# A nanobody against Schleiferiaceae acylphosphatase

A phenylalanine on one strand of this acylphosphatase, two positions from an aspartate, offered the nanobody an aromatic surface beside a negative charge. Nothing was measured in the laboratory: all structures and outcomes here came from computational prediction.

Target sequence: MFKCIKAKVYGKVQGVYFRQYTLLKARELNLVGYVRNEPDGTVLTYAQGFDDQLQEFIKFLHEGSPASHVERVEWEYVPLHFFQNFQVIR

Starting nanobody: EVQLVESGGGLVQPGGSLRLSCAASGGTSSIIMMGWFRQAPGKEREFVAAIRMSDGSTAYADSVKGRFTISADNSKNTAYLQMNSLKPEDTAVYYCAKLGSRNNIDWGQGTLVTVSS

Here is the predicted structure of the unmutated complex.
């Protein structure tokens, strides 16, 4: 299945290279979308691709970057979107 | 430079069929996925179908399931979209897309499909 997810990542997830590791993981899994720091201290990400790869991506979100501490991940399937690639948005 | 050459668009009556082709040439990376998106006048570009080249897994938008079939010929770096039972709401410019191993989508210039009596 080709799907899109929206995820919000809570914890010590900003200022710890979380977005850069997310970009690398999305590229490894052939996903498109983006990742962004949110004003509330969370990380927001959209990822789109085949669902088997999306499940690996969600597993990564629970692990995070080496310097991060992920407390929880809230995610849901959302409608498909147009994405050109996977981007880090500042 | 990667080039995607679409063909097969045209004018067709409701209930008719068309077969779109998209041949990828140029570029240096392996093709991970090929697919189609479409854009109707005044609407956003929407997903139609995709095929993962490594295992042939397919995906379709709900609006085209059962009517459209995506396939691929890896030896020719070509994807095909067989469109059956066409409806006026399928009228759009159909864009071929290729995802390469560098995580970039290359797009074709589009081919117009018009479904009208």
């Amino acid at each position: 299945m080709f799907k899109c997810i929206k995820a919000k990542v809570y914890g010590k997830v900003q200022g710890v290279y979380f977005r850069q590791y997310t970009l690398l993981k999305a590229r490894e899994l052939n996903l498109v979308g983006y990742v962004r720091n949110e004003p509330d201290g969370t990380v927001l990400t959209y990822a789109q691709g085949f669902d088997d790869q999306l499940q690996e991506f969600i597993k990564f979100l629970h692990e995070g970057s080496p310097a991060s501490h992920v407390e929880r991940v809230e995610w849901e399937y959302v409608p498909l979107h147009f994405f050109q690639n996977f981007q880090v948005i500042r | 430079e990667v080039q995607l050459v679409e063909s097969g668009g045209g004018l067709v009556q409701p209930g008719g069929s068309l077969r779109l082709s998209c041949a990828a040439s140029g570029g240096t990376s392996s093709i991970i996925m090929m697919g189609w998106f479409r854009q109707a006048p005044g609407k956003e570009r929407e997903f139609v179908a995709a095929i993962r080249m490594s295992d042939g897994s397919t995906a379709y938008a709900d609006s085209v399931k059962g009517r459209f079939t995506i396939s691929a010929d890896n030896s020719k770096n070509t994807a095909y979209l067989q469109m059956n039972s066409l409806k006026p709401e399928d009228t759009a410019v159909y864009y071929c897309a290729k995802l390469g191993s560098r995580n970039n989508i290359d797009w074709g210039q589009g081919t117009l499909v018009t479904v009208s009596s």

Residues were numbered sequentially along each chain, without an antibody numbering scheme. That pair was target Phe50 and Asp52, and the site also took in the N-terminus, the loop around Asn30 and the stretch from Leu80 to Phe86. Each round made replacements in the parent, the best design up to then, and was compared with it.

## The binding loops against Phe50 and Asn30

Round 1 tried Arg52Lys in CDR2, and the prediction flagged a possible affinity loss. Binder Arg52 had rested on target Phe50 and formed a salt bridge with target Asp52, whereas the lysine variant could not be placed confidently. Lysine kept the charge, so arginine's reach or its flat guanidinium group probably mattered too.

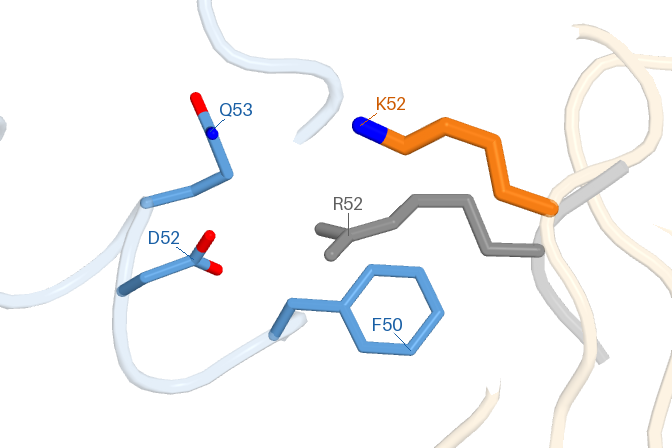
Arg52Lys near target Phe50, Asp52 and Gln53, with the old side chain gray, the new one orange and target residues blue. In every panel, a dashed line is a polar contact in that particular model; the text counts only contacts that most of the models share.

In round 2, the form carrying Ile32Val in CDR1 and Met53Trp in CDR2 was predicted to grip about as tightly as the parent. Valine, one carbon shorter, still lay against target Asn30, and neither residue at 53 made steady contact. The parent was retained.

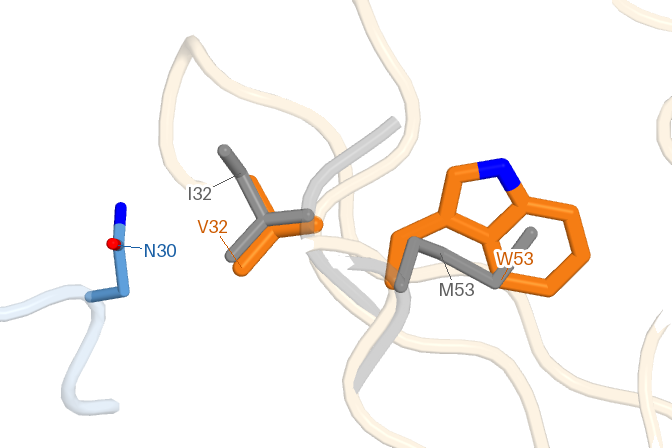
Ile32Val and Met53Trp, with target Asn30.

Round 3's Leu99Ala variant, altered in CDR3, was modelled as a weaker binder than the parent. Leucine had leaned on target Asn30, and with alanine no reliable binding arrangement emerged. A lone methyl group presumably left too much of that space empty.

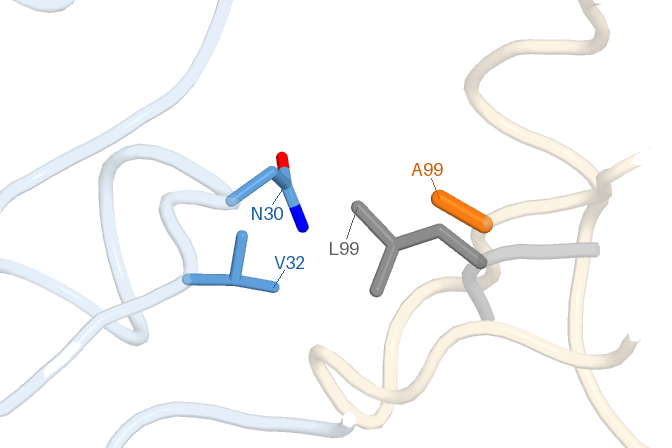
Leu99Ala beside target Asn30 and Val32.

## CDR3 and the target backbone

With Asn103Glu in round 4, computed binding underperformed the parent's. The asparagine had sat against target Arg27 and hydrogen-bonded to the backbone of target Leu31 and Phe86; the variant's placement was uncertain. Glutamate is longer and its carboxylate cannot donate hydrogen bonds, which may have outweighed any attraction to the arginine.

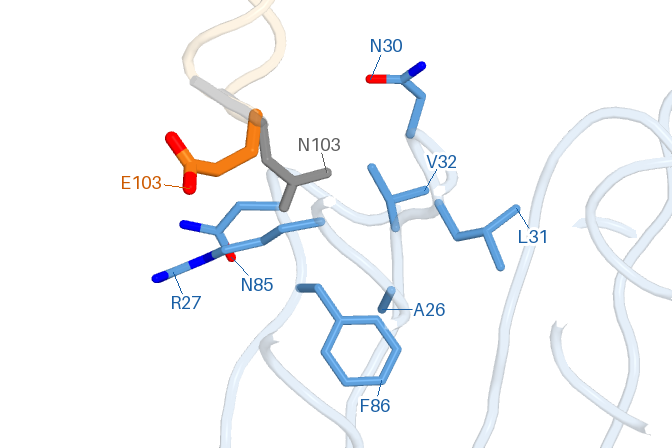
Asn103Glu among target Arg27, Leu31, Asn85 and Phe86.

Incorporating Asn104Lys in round 5 was expected to leave affinity about unchanged. Asparagine's hydrogen bond to target Asn85 gave way to a glancing contact with target Gln84, and binder Ile105 lost a backbone hydrogen bond to that glutamine. Those bonds seemed dispensable here, but the parent stayed.

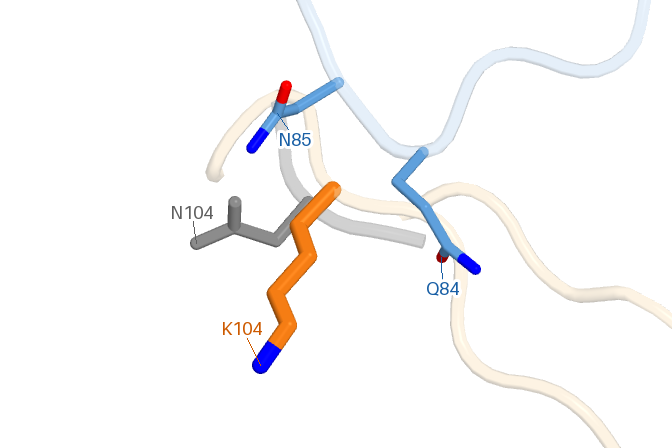
Asn104Lys near target Gln84 and Asn85.

## The two flanks, at Phe2 and Gln84

Round 6 combined Ile51Thr and Ala59Leu in CDR2, and was flagged for a large predicted affinity loss. Ile51 had only grazed target Phe50, while Ala59 had nestled against target Met1 and Phe2. The variant found no dependable position on the target. Leucine may have crowded that corner, or threonine may have unsettled the loop.

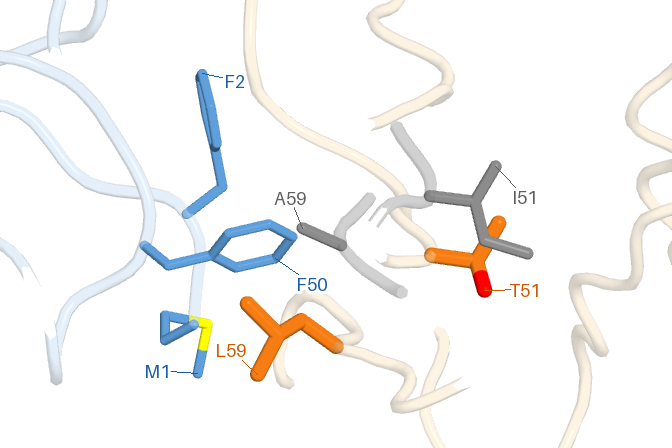
Ala59Leu and Ile51Thr, with target Met1, Phe2 and Phe50.

Round 7's form, with Met53Phe and Ile105Val, was predicted to grip far more tightly and became the parent. Position 53 still had no steady contact. In CDR3, Val105 kept isoleucine's packing and backbone-to-backbone hydrogen bond with target Gln84, but lost a further bond to it and the contact with target Val32. Elsewhere, framework Phe37 gained contact with target Phe82, and binder Asn103 with target Asn85. A smaller side chain might have let the nanobody settle closer, though neither replacement was tested alone.

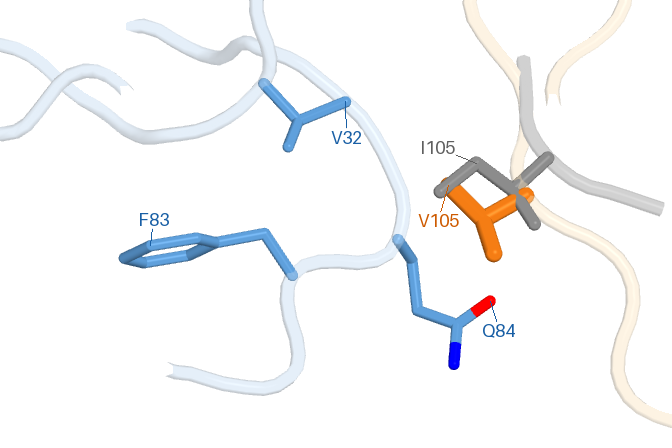
Ile105Val beside target Val32, Phe83 and Gln84.

## Around Phe50 and Asp52

The Ile32His and Arg52His variant of round 8 was computed to be a much weaker binder. Its position was unresolved, where the parent had held Ile32 on target Asn30 and Arg52 on target Phe50 and Asp52. Histidine, short and mostly uncharged, was an unlikely substitute in the salt bridge, although the replacement at 32 could also have hurt.

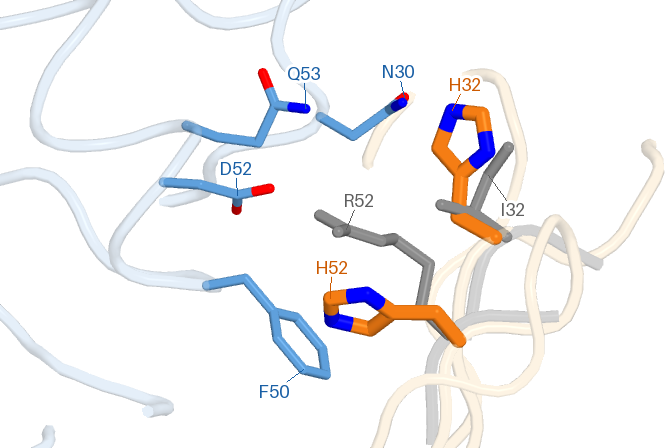
Arg52His and Ile32His laid onto the parent's pose, with target Asn30, Phe50, Asp52 and Gln53.

Round 9 introduced Ser57Lys in CDR2, whose predicted binding outperformed the parent's, so it was carried forward. Like serine, lysine lay on target Phe50. Binder Arg52 gained a hydrogen bond to target Gln53, while binder Ala50 lost contact with target Phe50. Lysine plausibly suited the spot by offering a hydrocarbon stem to the ring and a positive charge near target Asp52.

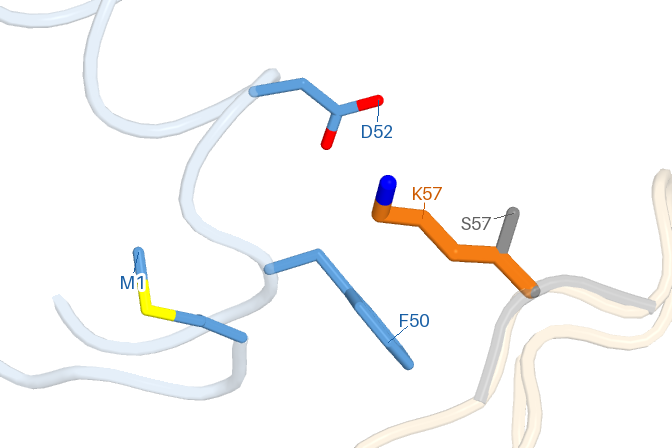
Ser57Lys near target Met1, Phe50 and Asp52.

## The Asn30 loop and its surroundings

Incorporating Leu99Ile and Val105Phe in round 10 was expected to reduce affinity sharply. Ile99 only brushed target Asn30 and Val32, in place of leucine's firmer fit on Asn30. Phe105 kept valine's contacts with target Gln84, but binder Asn103 lost its contact with target Asn85 and its bond to the target Phe86 backbone. Altered branching at 99 or bulk at 105 may have shifted CDR3, and a new salt bridge from binder Lys57 to target Asp52 did not compensate.

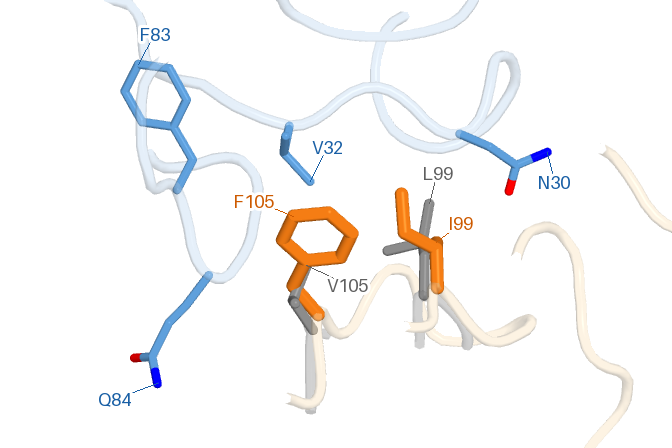
Val105Phe and Leu99Ile, with target Asn30, Val32, Phe83 and Gln84.

Round 11 paired Ile32Val with Thr58Lys in CDR2, and the prediction flagged little effect on affinity. Valine again held the contact with target Asn30. Thr58 had skimmed target Met1 and Phe50, and lysine skimmed only Phe50, suggesting a peripheral position. Neither replacement was kept.

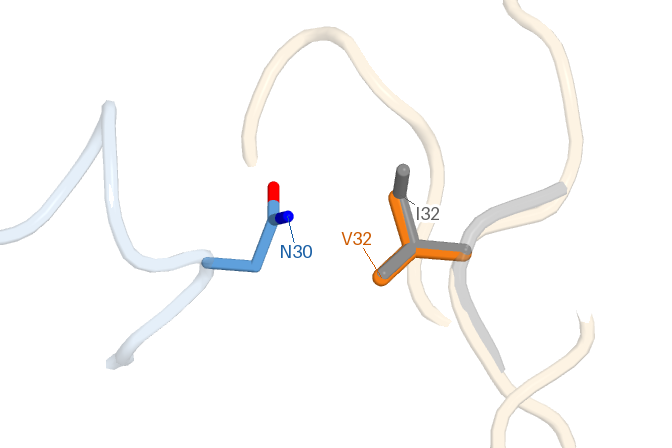
Ile32Val against target Asn30.

In round 12, the Ile32Thr and Arg52Asn form was modelled as gripping far less tightly, and no trustworthy complex emerged. Threonine brought a hydroxyl to isoleucine's nonpolar contact with target Asn30. Asparagine lacked the length and charge with which arginine had engaged target Phe50, Asp52 and Gln53. Either could have contributed.

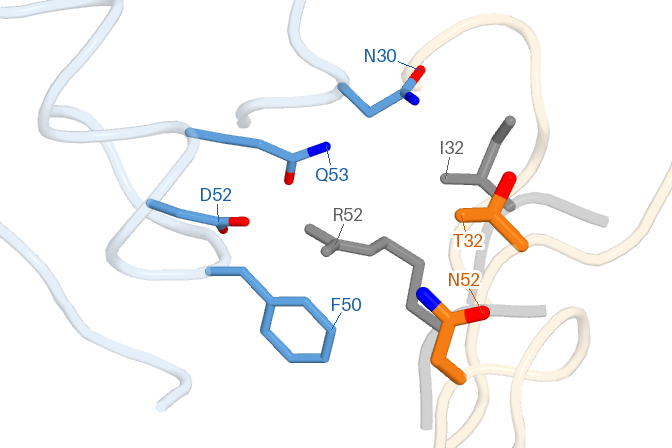
Arg52Asn and Ile32Thr, with target Asn30, Phe50, Asp52 and Gln53.

## Contacts at Met1, Phe2 and Gln84

Round 13's Ala59Tyr and Val105Gln variant was predicted to be a far weaker binder than the parent, and could not be positioned with confidence. A large ring replaced the methyl group against target Met1 and Phe2, and a longer, polar side chain replaced valine against target Gln84. Crowding was plausible at both places.

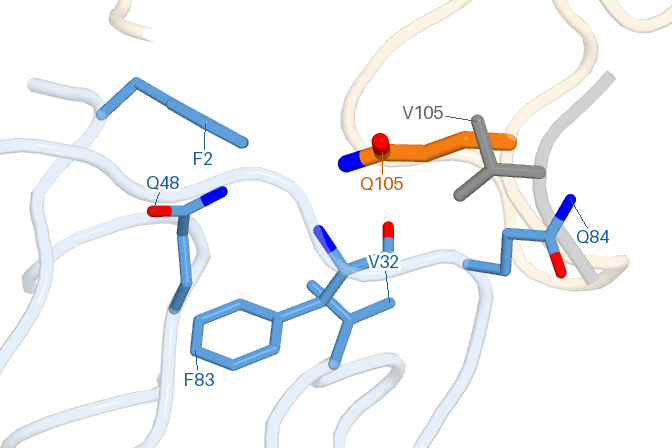
Val105Gln among target Phe2, Val32, Gln48, Phe83 and Gln84.

With Ala59Met and Val105Thr in round 14, computed binding fell far short of the parent's, again without a settled placement. Threonine roughly matched valine's shape beside target Gln84 but added polarity, while methionine needed more room than alanine at target Met1 and Phe2. Their effects could not be separated.

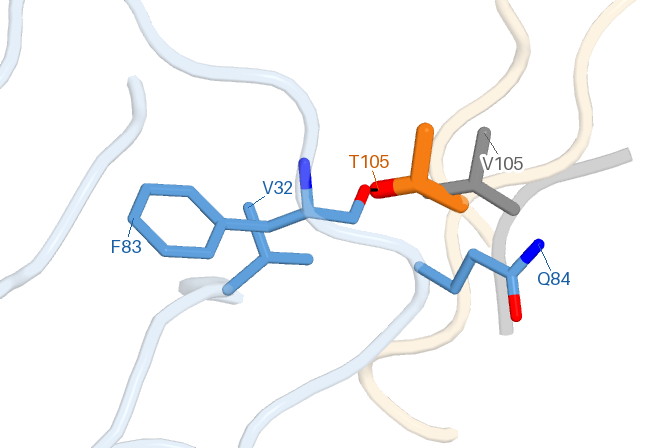
Val105Thr beside target Val32, Phe83 and Gln84.

## Charged and nonpolar positions across CDR2 and CDR3

Incorporating Arg52Gln and Thr58Met in round 15 was expected to lower affinity greatly. Glutamine stayed on target Phe50 but lost arginine's salt bridge to target Asp52 and hydrogen bond to target Gln53. Met58, like threonine, made only marginal contact. Binder Lys57 picked up a salt bridge to target Asp52, which apparently could not stand in for the arginine's interactions.

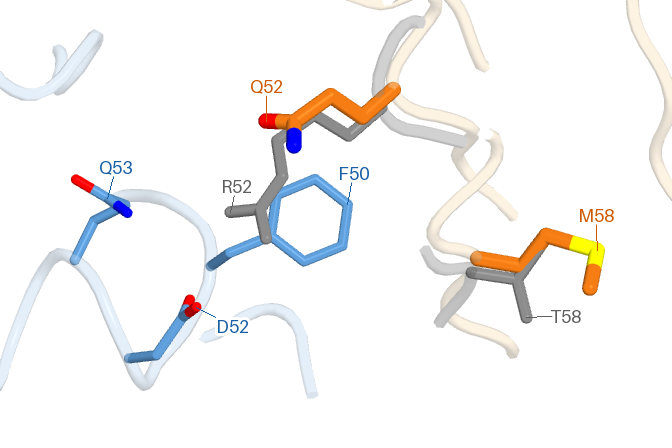
Arg52Gln and Thr58Met, with target Phe50, Asp52 and Gln53.

Round 16 joined Ile32Val to Arg102Asp in CDR3, was flagged for a predicted affinity gain, and supplied the new parent. Valine preserved the contact with target Asn30, and neither residue at 102 touched the target steadily, so the contacts did not explain the gain. The charge reversal may have acted at a distance or on loop shape, but it was never isolated.

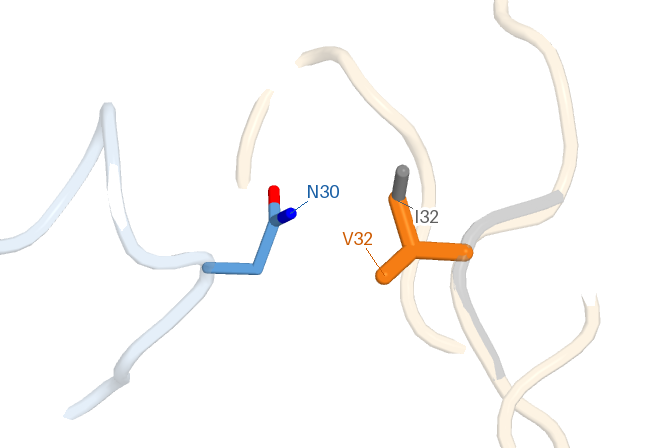
Ile32Val next to target Asn30.

The Val105Leu form of round 17 was predicted to grip less tightly. Leucine kept the packing and backbone-to-backbone bond with target Gln84, but dropped a second hydrogen bond that the parent's valine backbone made to it. The extra length or different branching probably disturbed the fit.

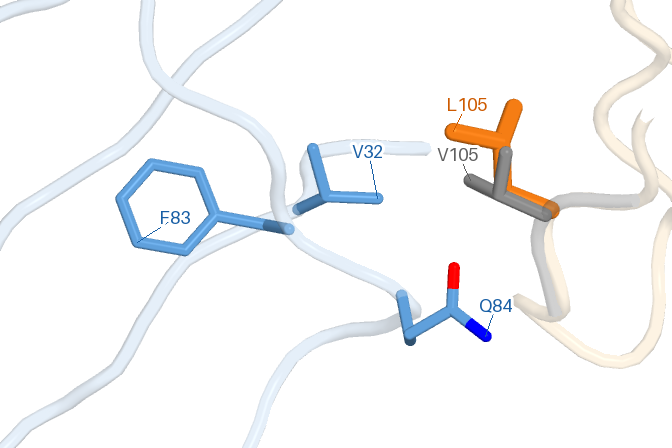
Val105Leu beside target Val32, Phe83 and Gln84.

Round 18's Thr58Gln and Ala59Arg variant was modelled as a much weaker binder. Gln58 lost threonine's faint contacts. Arg59 still met target Met1, but traded target Phe2 for Phe50 and formed a salt bridge with target Asp51, while binder Lys57 formed one with target Asp52. The added charge pairs seemingly did not make up for alanine's close fit.

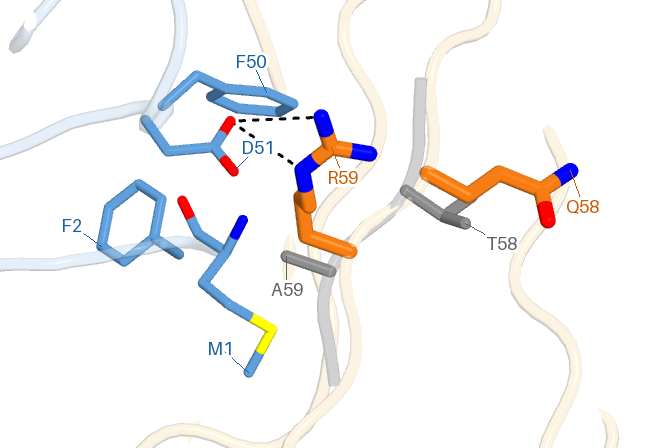
Ala59Arg and Thr58Gln, with target Met1, Phe2, Phe50 and Asp51.

## The resulting interface

The best design came from round 16 and carried Ile32Val, Met53Phe, Ser57Lys, Arg102Asp and Ile105Val. Its interface was modelled confidently, and its predicted binding was far better than the starting nanobody's.

Best design: EVQLVESGGGLVQPGGSLRLSCAASGGTSSIVMMGWFRQAPGKEREFVAAIRFSDGKTAYADSVKGRFTISADNSKNTAYLQMNSLKPEDTAVYYCAKLGSDNNVDWGQGTLVTVSS

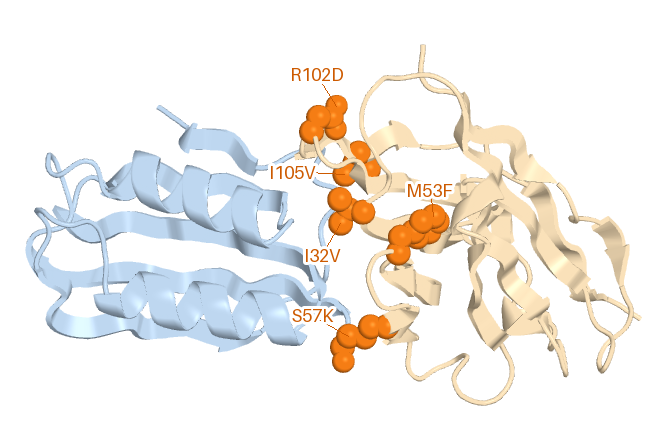
The whole complex, with the target pale blue, the binder pale orange and side chains that differ from the start as orange spheres.

## What the target wants from a binder

The predictions favored long, positive side chains over target Phe50 and Asp52: arginine specifically at binder position 52, supported by lysine at 57. In CDR3 they favored leucine at 99 against target Asn30, asparagine at 103 to bond with the target backbone, and compact, nonpolar valine at 105 against target Gln84. Isoleucine or valine served at 32, and alanine was preferred at 59, though larger residues there were only tried in pairs.

The framework contacts went untested, with binder Phe37, Arg45 and Trp107 on target Phe82, and binder Phe47 on target Phe2 and Leu80. Binder Phe53 and Asp102 arrived in successful pairs without steady contacts of their own, and position 104 tolerated lysine.

The predictions argued against replacing binder Arg52, shrinking Leu99, putting an acid at 103, adding bulk at 59 or 105, and accepting a new salt bridge at the cost of an existing close fit.